Target, a MoaF-like domain-containing protein from an Acidobacteriota bacterium: MNSVQEAQRMNPLSGKTIRWRFVDDPIGGSYEHSFNEDGSVTWRITEGQYKGATATEKSYAGVKVNDRTWAVSYLGAAGHTLTVVLNLDDGRAVGFASNDKSWYALSGTFEVFN

Starting binder, a nanobody: QVQLQESGGGLVQPGGSLRLSCAASGTISDDNSLGWYRQAPGKERELVASIVYLVDALYAESVEGRFTISRDNVKNTLYLQMNSLKPEDTAMYYCRDDTTGSWGQGTQVTVSS

The predicted pose of the binder on its target:
């Protein structure tokens, strides 16, 4: 639309910590994601057999789709792209994890911290 | 059953680096989850790092930022690059196919001056 809209496509996730939990997660856990102001993202598994496991990814992209919907995506070190859409109206998180051979649909909930 | 064989362990000074390899005797599906575990004397075996299907590489908090797991599907080999090693990293290191439950035989890493 216009240059104000382009400037306001600011990353809404920067500085926030978000916990999300997916119903059909292959490792059965929930995740806390800290979206760092330097553009990196640090995540940690908070439940399940991999509880306490963590990693910092070099970069992520966050997009404000509208006032009530955010999207975030990053490429993980294992070569999968994770893309998640957060619906602030109902607390639902939906997304996909995919690579060049397969994909998996994710559905669950999220909470924003800080 | 595909067999797993670790190598690359040894004696290293604190602050040093090692690269562990885990060679598979045959092809492992790209969809399999593969990982490194370790066991110090008198302790339970613990996760070090894993590449989990559909998820990013995972690291134990104690090694995050210092260790890097990677996989070469052409060579059927899993790697663990270990930097900034500490005496607390001393352990027998095992690779595992988390999908099948198969374990390697282990390679010893000793961090000592």
């Amino acid at each position: 639309m216009n240059s104000v809209q382009e400037a306001q496509r600011m990353n809404p996730l920067s500085g926030k910590t978000i916990r999300w939990r997916f119903v059909d997660d292959p490792i059965g856990g929930s995740y806390e994601h800290s979206f760092n102001e330097d553009g990196s993202v640090t995540w940690r598994i908070t439940e399940g057999q991999y509880k306490g496991a963590t990693a910092t990814e070099k970069s992520y992209a966050g997009v404000k789709v509208n006032d009530r919907t955010w999207a975030v995506s990053y490429l993980g070190a294992a070569g999968h792209t994770l893309t998640v859409v957060l619906n602030l109206d109902d607390g639902r998180a939906v997304g996909f994890a995919s690579n060049d051979k397969s994909w998996y649909a994710l559905s669950g909930t999220f909470e924003v911290f800080n | 059953q595909v067999q797993l064989q670790e190598s690359g362990g040894g004696l290293v000074q604190p602050g040093g680096s090692l690269r562990l390899s885990c060679a598979a005797s045959g092809t492992i599906s790209d969809d399999n989850s593969l990982g490194w575990y370790r066991q110090a004397p008198g302790k339970e075996r613990e996760l070090v790092a894993s590449i989990v299907y559909l998820v990013d590489a995972l690291y134990a908090e104690s090694v995050e930022g210092r260790f890097t797991i990677s996989r070469d599907n052409v060579k059927n080999t899993l790697y663990l690059q270990m930097n900034s090693l500490k005496p607390e990293d001393t352990a027998m290191y095992y690779c595992r196919d988390d999908t099948t439950g198969s374990w390697g035989q282990g390679t010893q890493v000793t961090v000592s001056s």

The target site combines strand residues, including Trp43, Ala53, Thr54, His80 and Tyr104, with loop residues such as Ile27, Tyr50 and Ala78. Every change is made in the binder, which starts without a reliable pose. Numbering runs sequentially along each chain and follows no antibody scheme. All structures and outcomes here are predictions, and none has been checked by experiment.

What does A57R do in CDR2? With the starting pose uncertain, Ala57 has no known partners.

Result: The candidate runs about level with the start in silico and is set aside. A long, positive side chain leaves the pose unresolved.

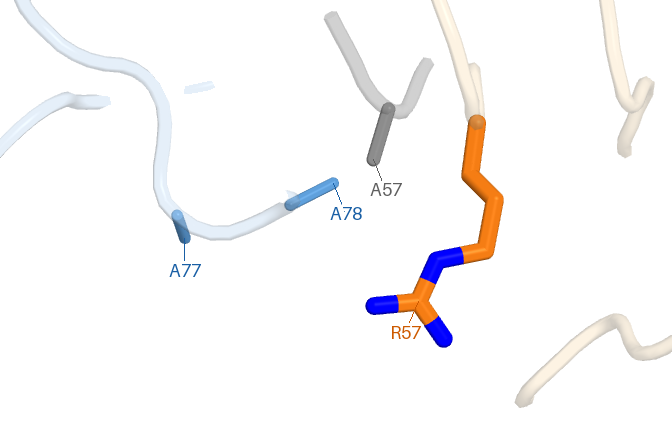
A57R near target Ala77 and Ala78, with the old side chain gray, the new one orange and target residues blue. Throughout, dashed lines are the polar contacts of just the one model drawn; the discussion ignores those that don't recur across predictions.

How does L58N fare one position along? No contacts can be assigned to Leu58 either.

Result: It underperforms the start in silico. Placement remains uncertain, so contacts cannot explain the cost of this polar amide.

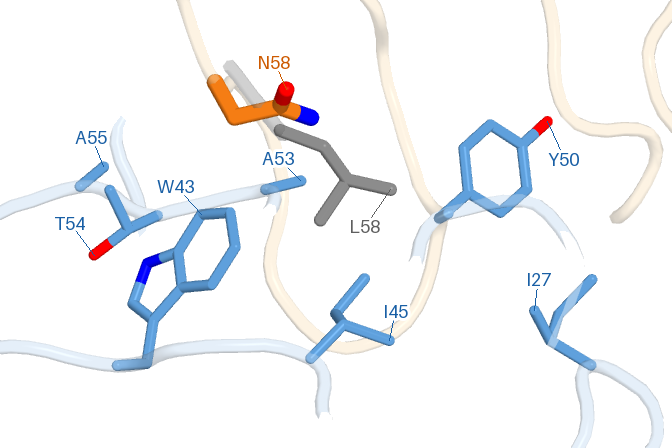
L58N with target Ile27, Trp43, Tyr50 and Ala53.

What if the same leucine takes a positive charge, through L58K?

Result: In silico, lysine underperforms too, again without a dependable pose. This position may prefer a nonpolar side chain.

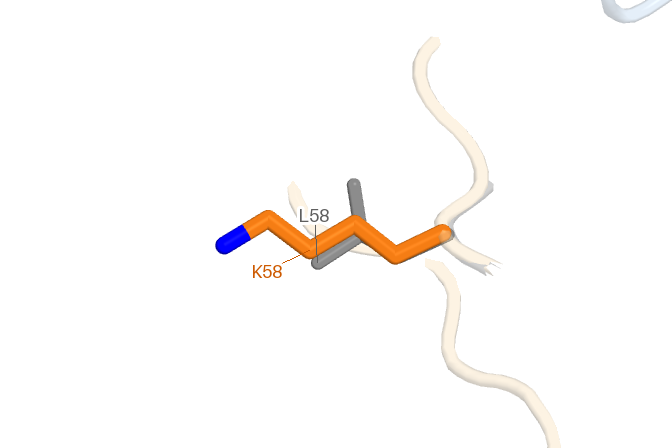
L58K, with the old binder laid onto the new pose and no target residue close enough to draw.

What comes of V52Y, which enlarges a CDR2 valine with no established contacts?

Result: The aromatic candidate underperforms in silico. It also lacks a trustworthy pose, leaving the cause open.

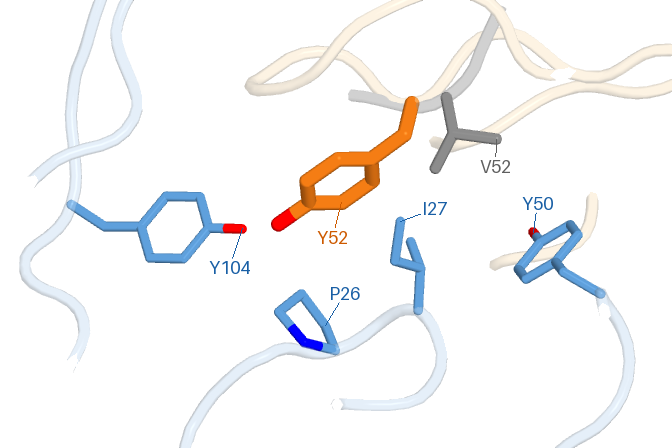
V52Y with target Pro26, Ile27, Tyr50 and Tyr104.

How does D56G compare? It removes the side chain of CDR2 Asp56, whose partners are so far undefined.

Result: It outperforms the start in silico and becomes the best design so far. A credible pose appears, with Gly56 grazing target Ala78 and His80. Added flexibility or the loss of a charge may help the loop settle.

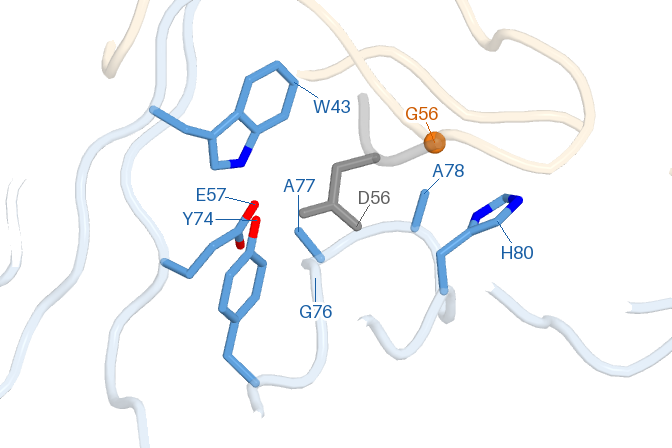
D56G with target Glu57, Ala78 and His80.

What happens with V55A? In CDR2, Val55 packs against target Ile27, and its backbone hydrogen-bonds to target His80.

Result: The candidate underperforms the D56G design in silico. The pose turns uncertain, suggesting that valine's two extra methyl groups supply useful hydrophobic packing.

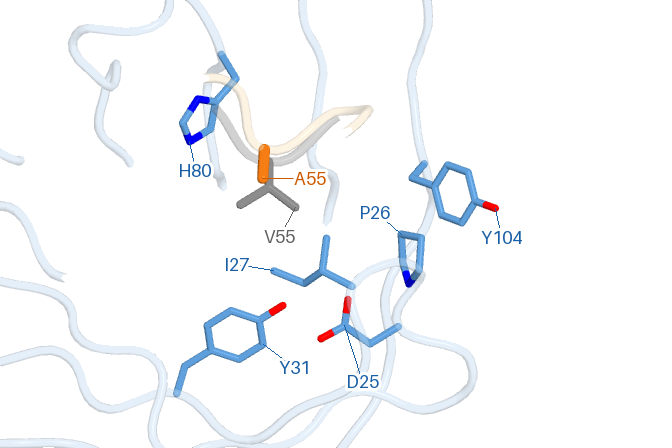
V55A with target Ile27, Tyr31 and His80.

How is G56T received, where Gly56 only brushes target Ala78 and His80?

Result: Threonine underperforms glycine in silico, and no reliable pose remains. Its branching next to the backbone may suit this loop poorly.

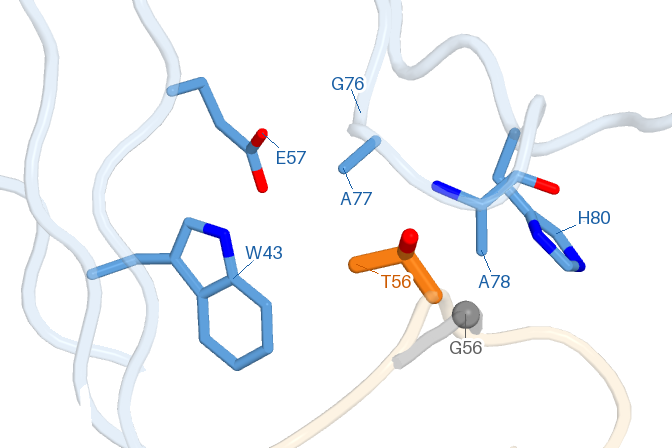
G56T laid onto the earlier design's pose, near target Ala78 and His80.

What does D98W do in CDR3, where Asp98 hydrogen-bonds to target Tyr50?

Result: It underperforms by a wide margin in silico, with no clear placement. Tryptophan probably sacrifices the hydrogen bond while adding bulk that is hard to accommodate.

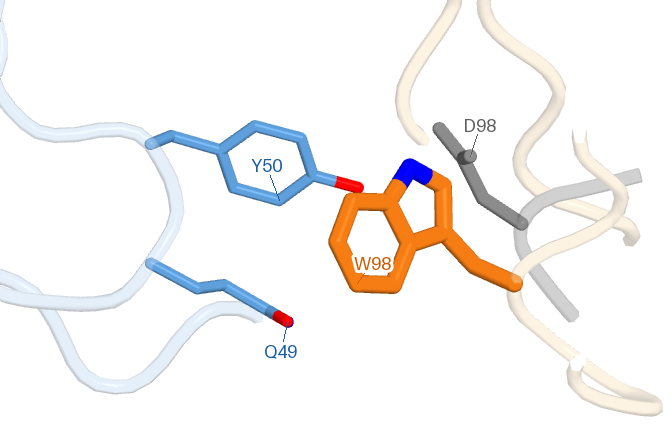
D98W with target Gln49 and Tyr50.

What follows from L54G? CDR2 Leu54 packs against target Tyr104 and hydrogen-bonds through its backbone to target His80.

Result: This candidate outperforms the D56G design in silico, and the change is carried forward. Gly54 only skims target Pro26 and Tyr104, but binder Val55 now packs against target Trp43. Glycine may let the loop seat its neighbor better.

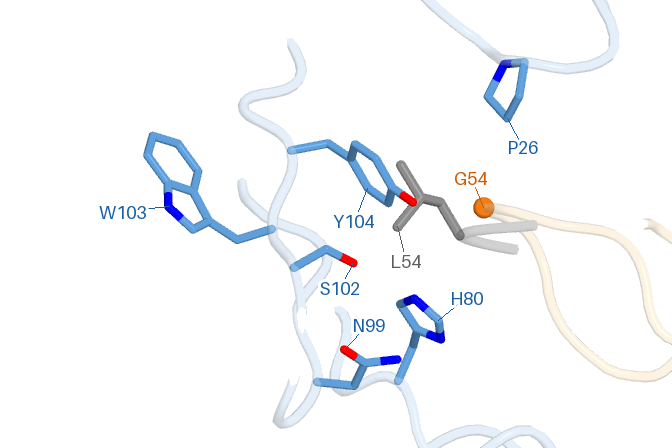
L54G with target Pro26, His80 and Tyr104.

How does A57W fare? Ala57 now lightly touches target Trp43, Ala55, Ala77 and Ala78.

Result: In silico it underperforms the best design so far, D56G+L54G. Trp57 packs against target Ala78, binder Leu47 and Ser50 gain packing on target Tyr50, and binder Glu61 on target Thr54. However, binder Val55, Leu58 and Glu64 lose their packing on target Trp43, Ala53 and Thr54, respectively. The ring seems to shift the binder, trading away more valuable contacts.

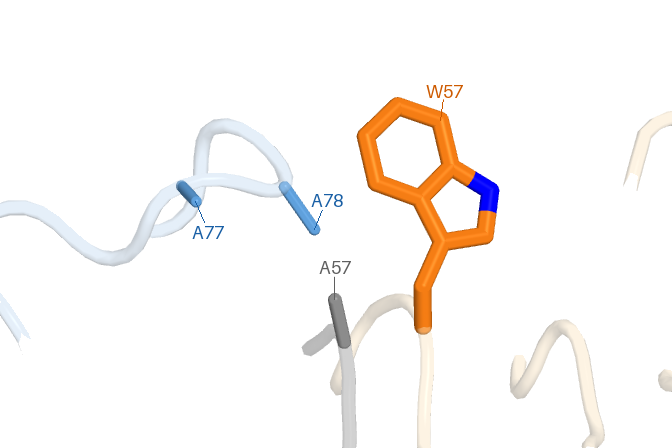
A57W with target Ala77 and Ala78.

What does L58K do in this background, where Leu58 packs against target Trp43, Tyr50 and Ala53?

Result: It underperforms heavily in silico, and the pose is no longer credible. Burying a charge against this largely hydrophobic patch is probably costly.

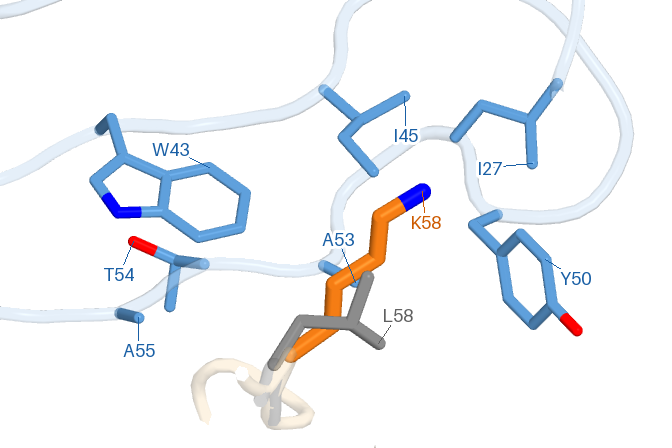
L58K laid onto the earlier design's pose, near target Trp43, Tyr50 and Ala53.

What about S33T in CDR1, where Ser33 just reaches target Tyr50?

Result: The added methyl group underperforms in silico. Thr33 keeps the same faint touch, so the contacts offer no explanation.

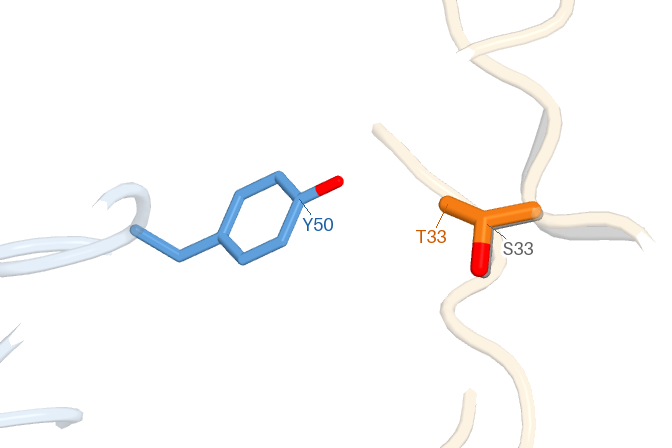
S33T with target Tyr50.

What is the effect of Y53G? CDR2 Tyr53 both packs against and hydrogen-bonds to target Tyr104.

Result: Glycine underperforms here in silico, leaving the placement in doubt. Losing the ring and its hydroxyl may remove support for this loop.

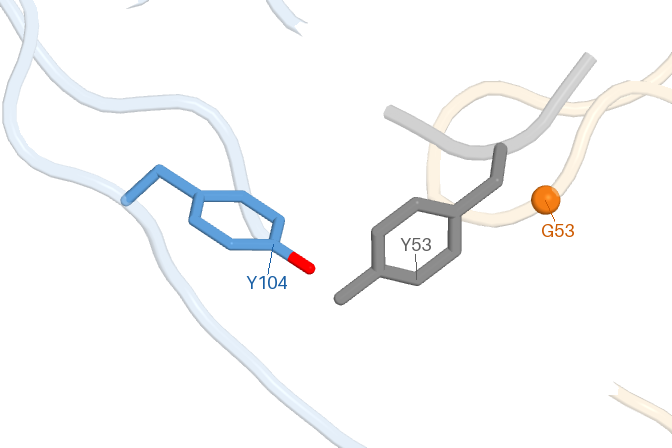
Y53G with target Tyr104.

How does S50W compare, given that CDR2 Ser50 makes only slight contact with target Tyr50?

Result: In silico, the candidate underperforms badly. No dependable pose survives, probably because there is too little room for an indole ring.

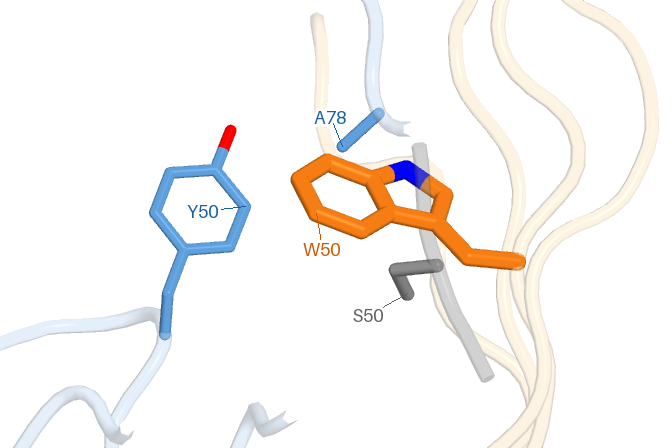
S50W with target Tyr50 and Ala78.

What happens with L58A, which shortens the leucine resting on target Trp43, Tyr50 and Ala53?

Result: It greatly outperforms D56G+L54G in silico and is kept. Ala58 still packs against target Trp43 and Ala53. Binder Ser50 now packs against target Tyr50, binder Val52 against target Ile27, and the backbone of binder Gly54 hydrogen-bonds to target Tyr104. Unlike asparagine or lysine, alanine is both small and nonpolar, which likely lets the whole loop sit closer.

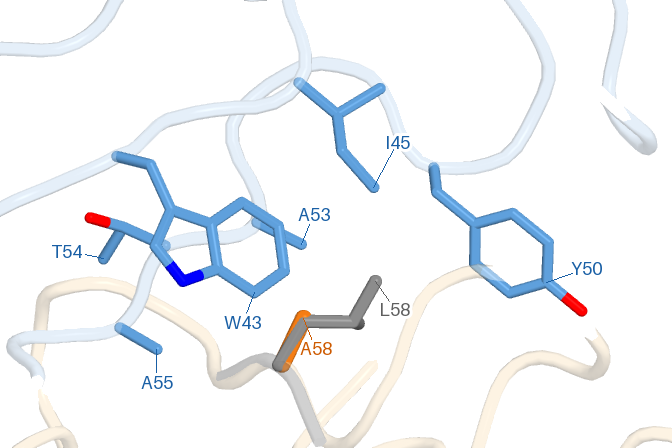
L58A with target Trp43, Tyr50 and Ala53.

What does Y59F do? CDR2 Tyr59 shares a backbone-to-backbone hydrogen bond with target Thr54.

Result: It roughly matches the best design so far in silico and is not adopted. Phe59 keeps the bond, which does not involve the missing hydroxyl.

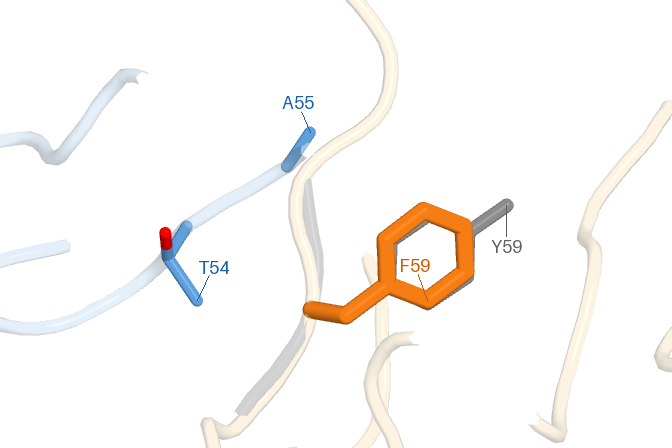
Y59F with target Thr54 and Ala55.

How does R96W fare in CDR3, where Arg96 grazes target Gln49?

Result: Tryptophan sharply underperforms arginine in silico, and the pose becomes unreliable. So light a contact hardly explains this, though the rigid ring may clash or reshape CDR3.

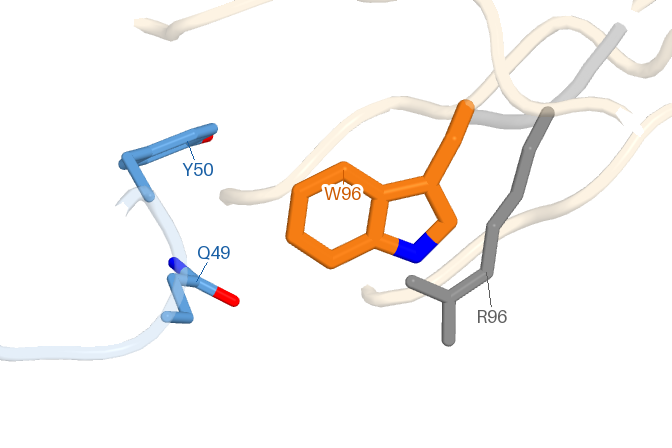
R96W with target Gln49 and Tyr50.

What comes of G56D, which restores the original aspartate? Gly56 currently just brushes target Ala78.

Result: The candidate outperforms the best design so far in silico and replaces it. Asp56 packs against target Gly76, Ala78 and His80, and hydrogen-bonds to the target backbone from Ala77 through His80 and to the His80 side chain. This network apparently outweighs the like charge of nearby target Glu57. Since glycine did better earlier, aspartate probably pays off only once the surrounding loop can position it.

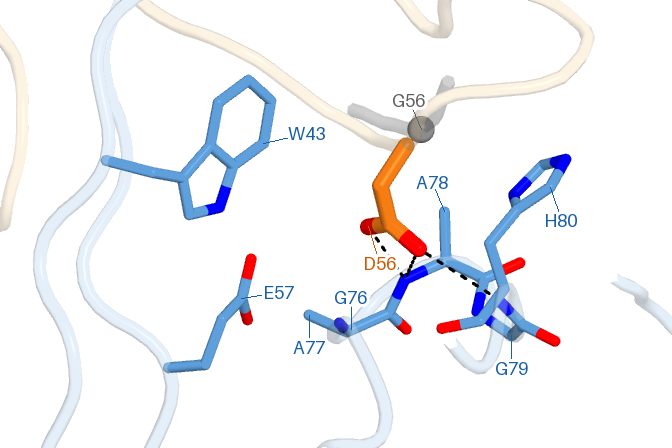
G56D with target Glu57, Ala77, Ala78, Gly79 and His80.

The overall best design is L54G+L58A, with Asp56 restored: QVQLQESGGGLVQPGGSLRLSCAASGTISDDNSLGWYRQAPGKERELVASIVYGVDAAYAESVEGRFTISRDNVKNTLYLQMNSLKPEDTAMYYCRDDTTGSWGQGTQVTVSS

It far outperforms the start in silico, and its predicted interface is well defined.

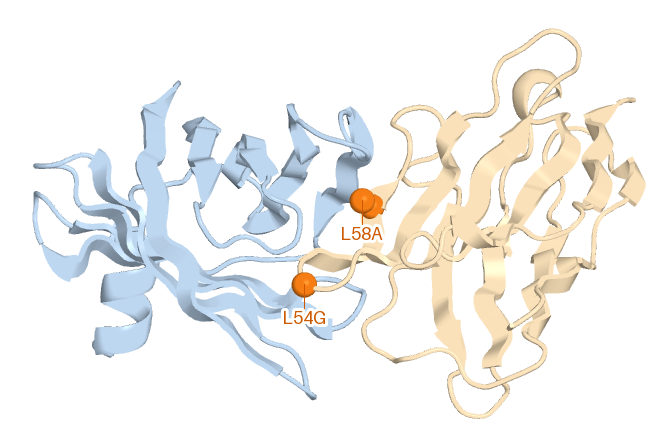
The final complex, with the target pale blue, the binder pale orange and side chains that differ from the start as orange spheres.

For this target, the predictions favor a close-fitting CDR2. Binder position 54 suits glycine, whose backbone bonds to target His80 and Tyr104, and position 58 suits a small nonpolar residue against target Trp43 and Ala53. With both in place, binder Asp56 can hydrogen-bond to the target's Ala77 to His80 segment. Binder Val52 and Val55 provide hydrophobic packing on target Ile27, with Val55 also reaching target Tyr31 and Trp43. Binder Ser50 and Asp98 meet target Tyr50, and position 59 bonds to target Thr54 through its backbone, accepting tyrosine or phenylalanine.

The framework also takes part in the model, although these positions were never varied: binder Glu61 forms a salt bridge with target Arg44, and binder Glu64 bonds to the backbone of target Thr56.

On the binder, the predictions argue against large aromatics at 50, 52, 57, 96 and 98, asparagine or lysine at 58, threonine at 33 or 56, and trimming Tyr53 or Val55.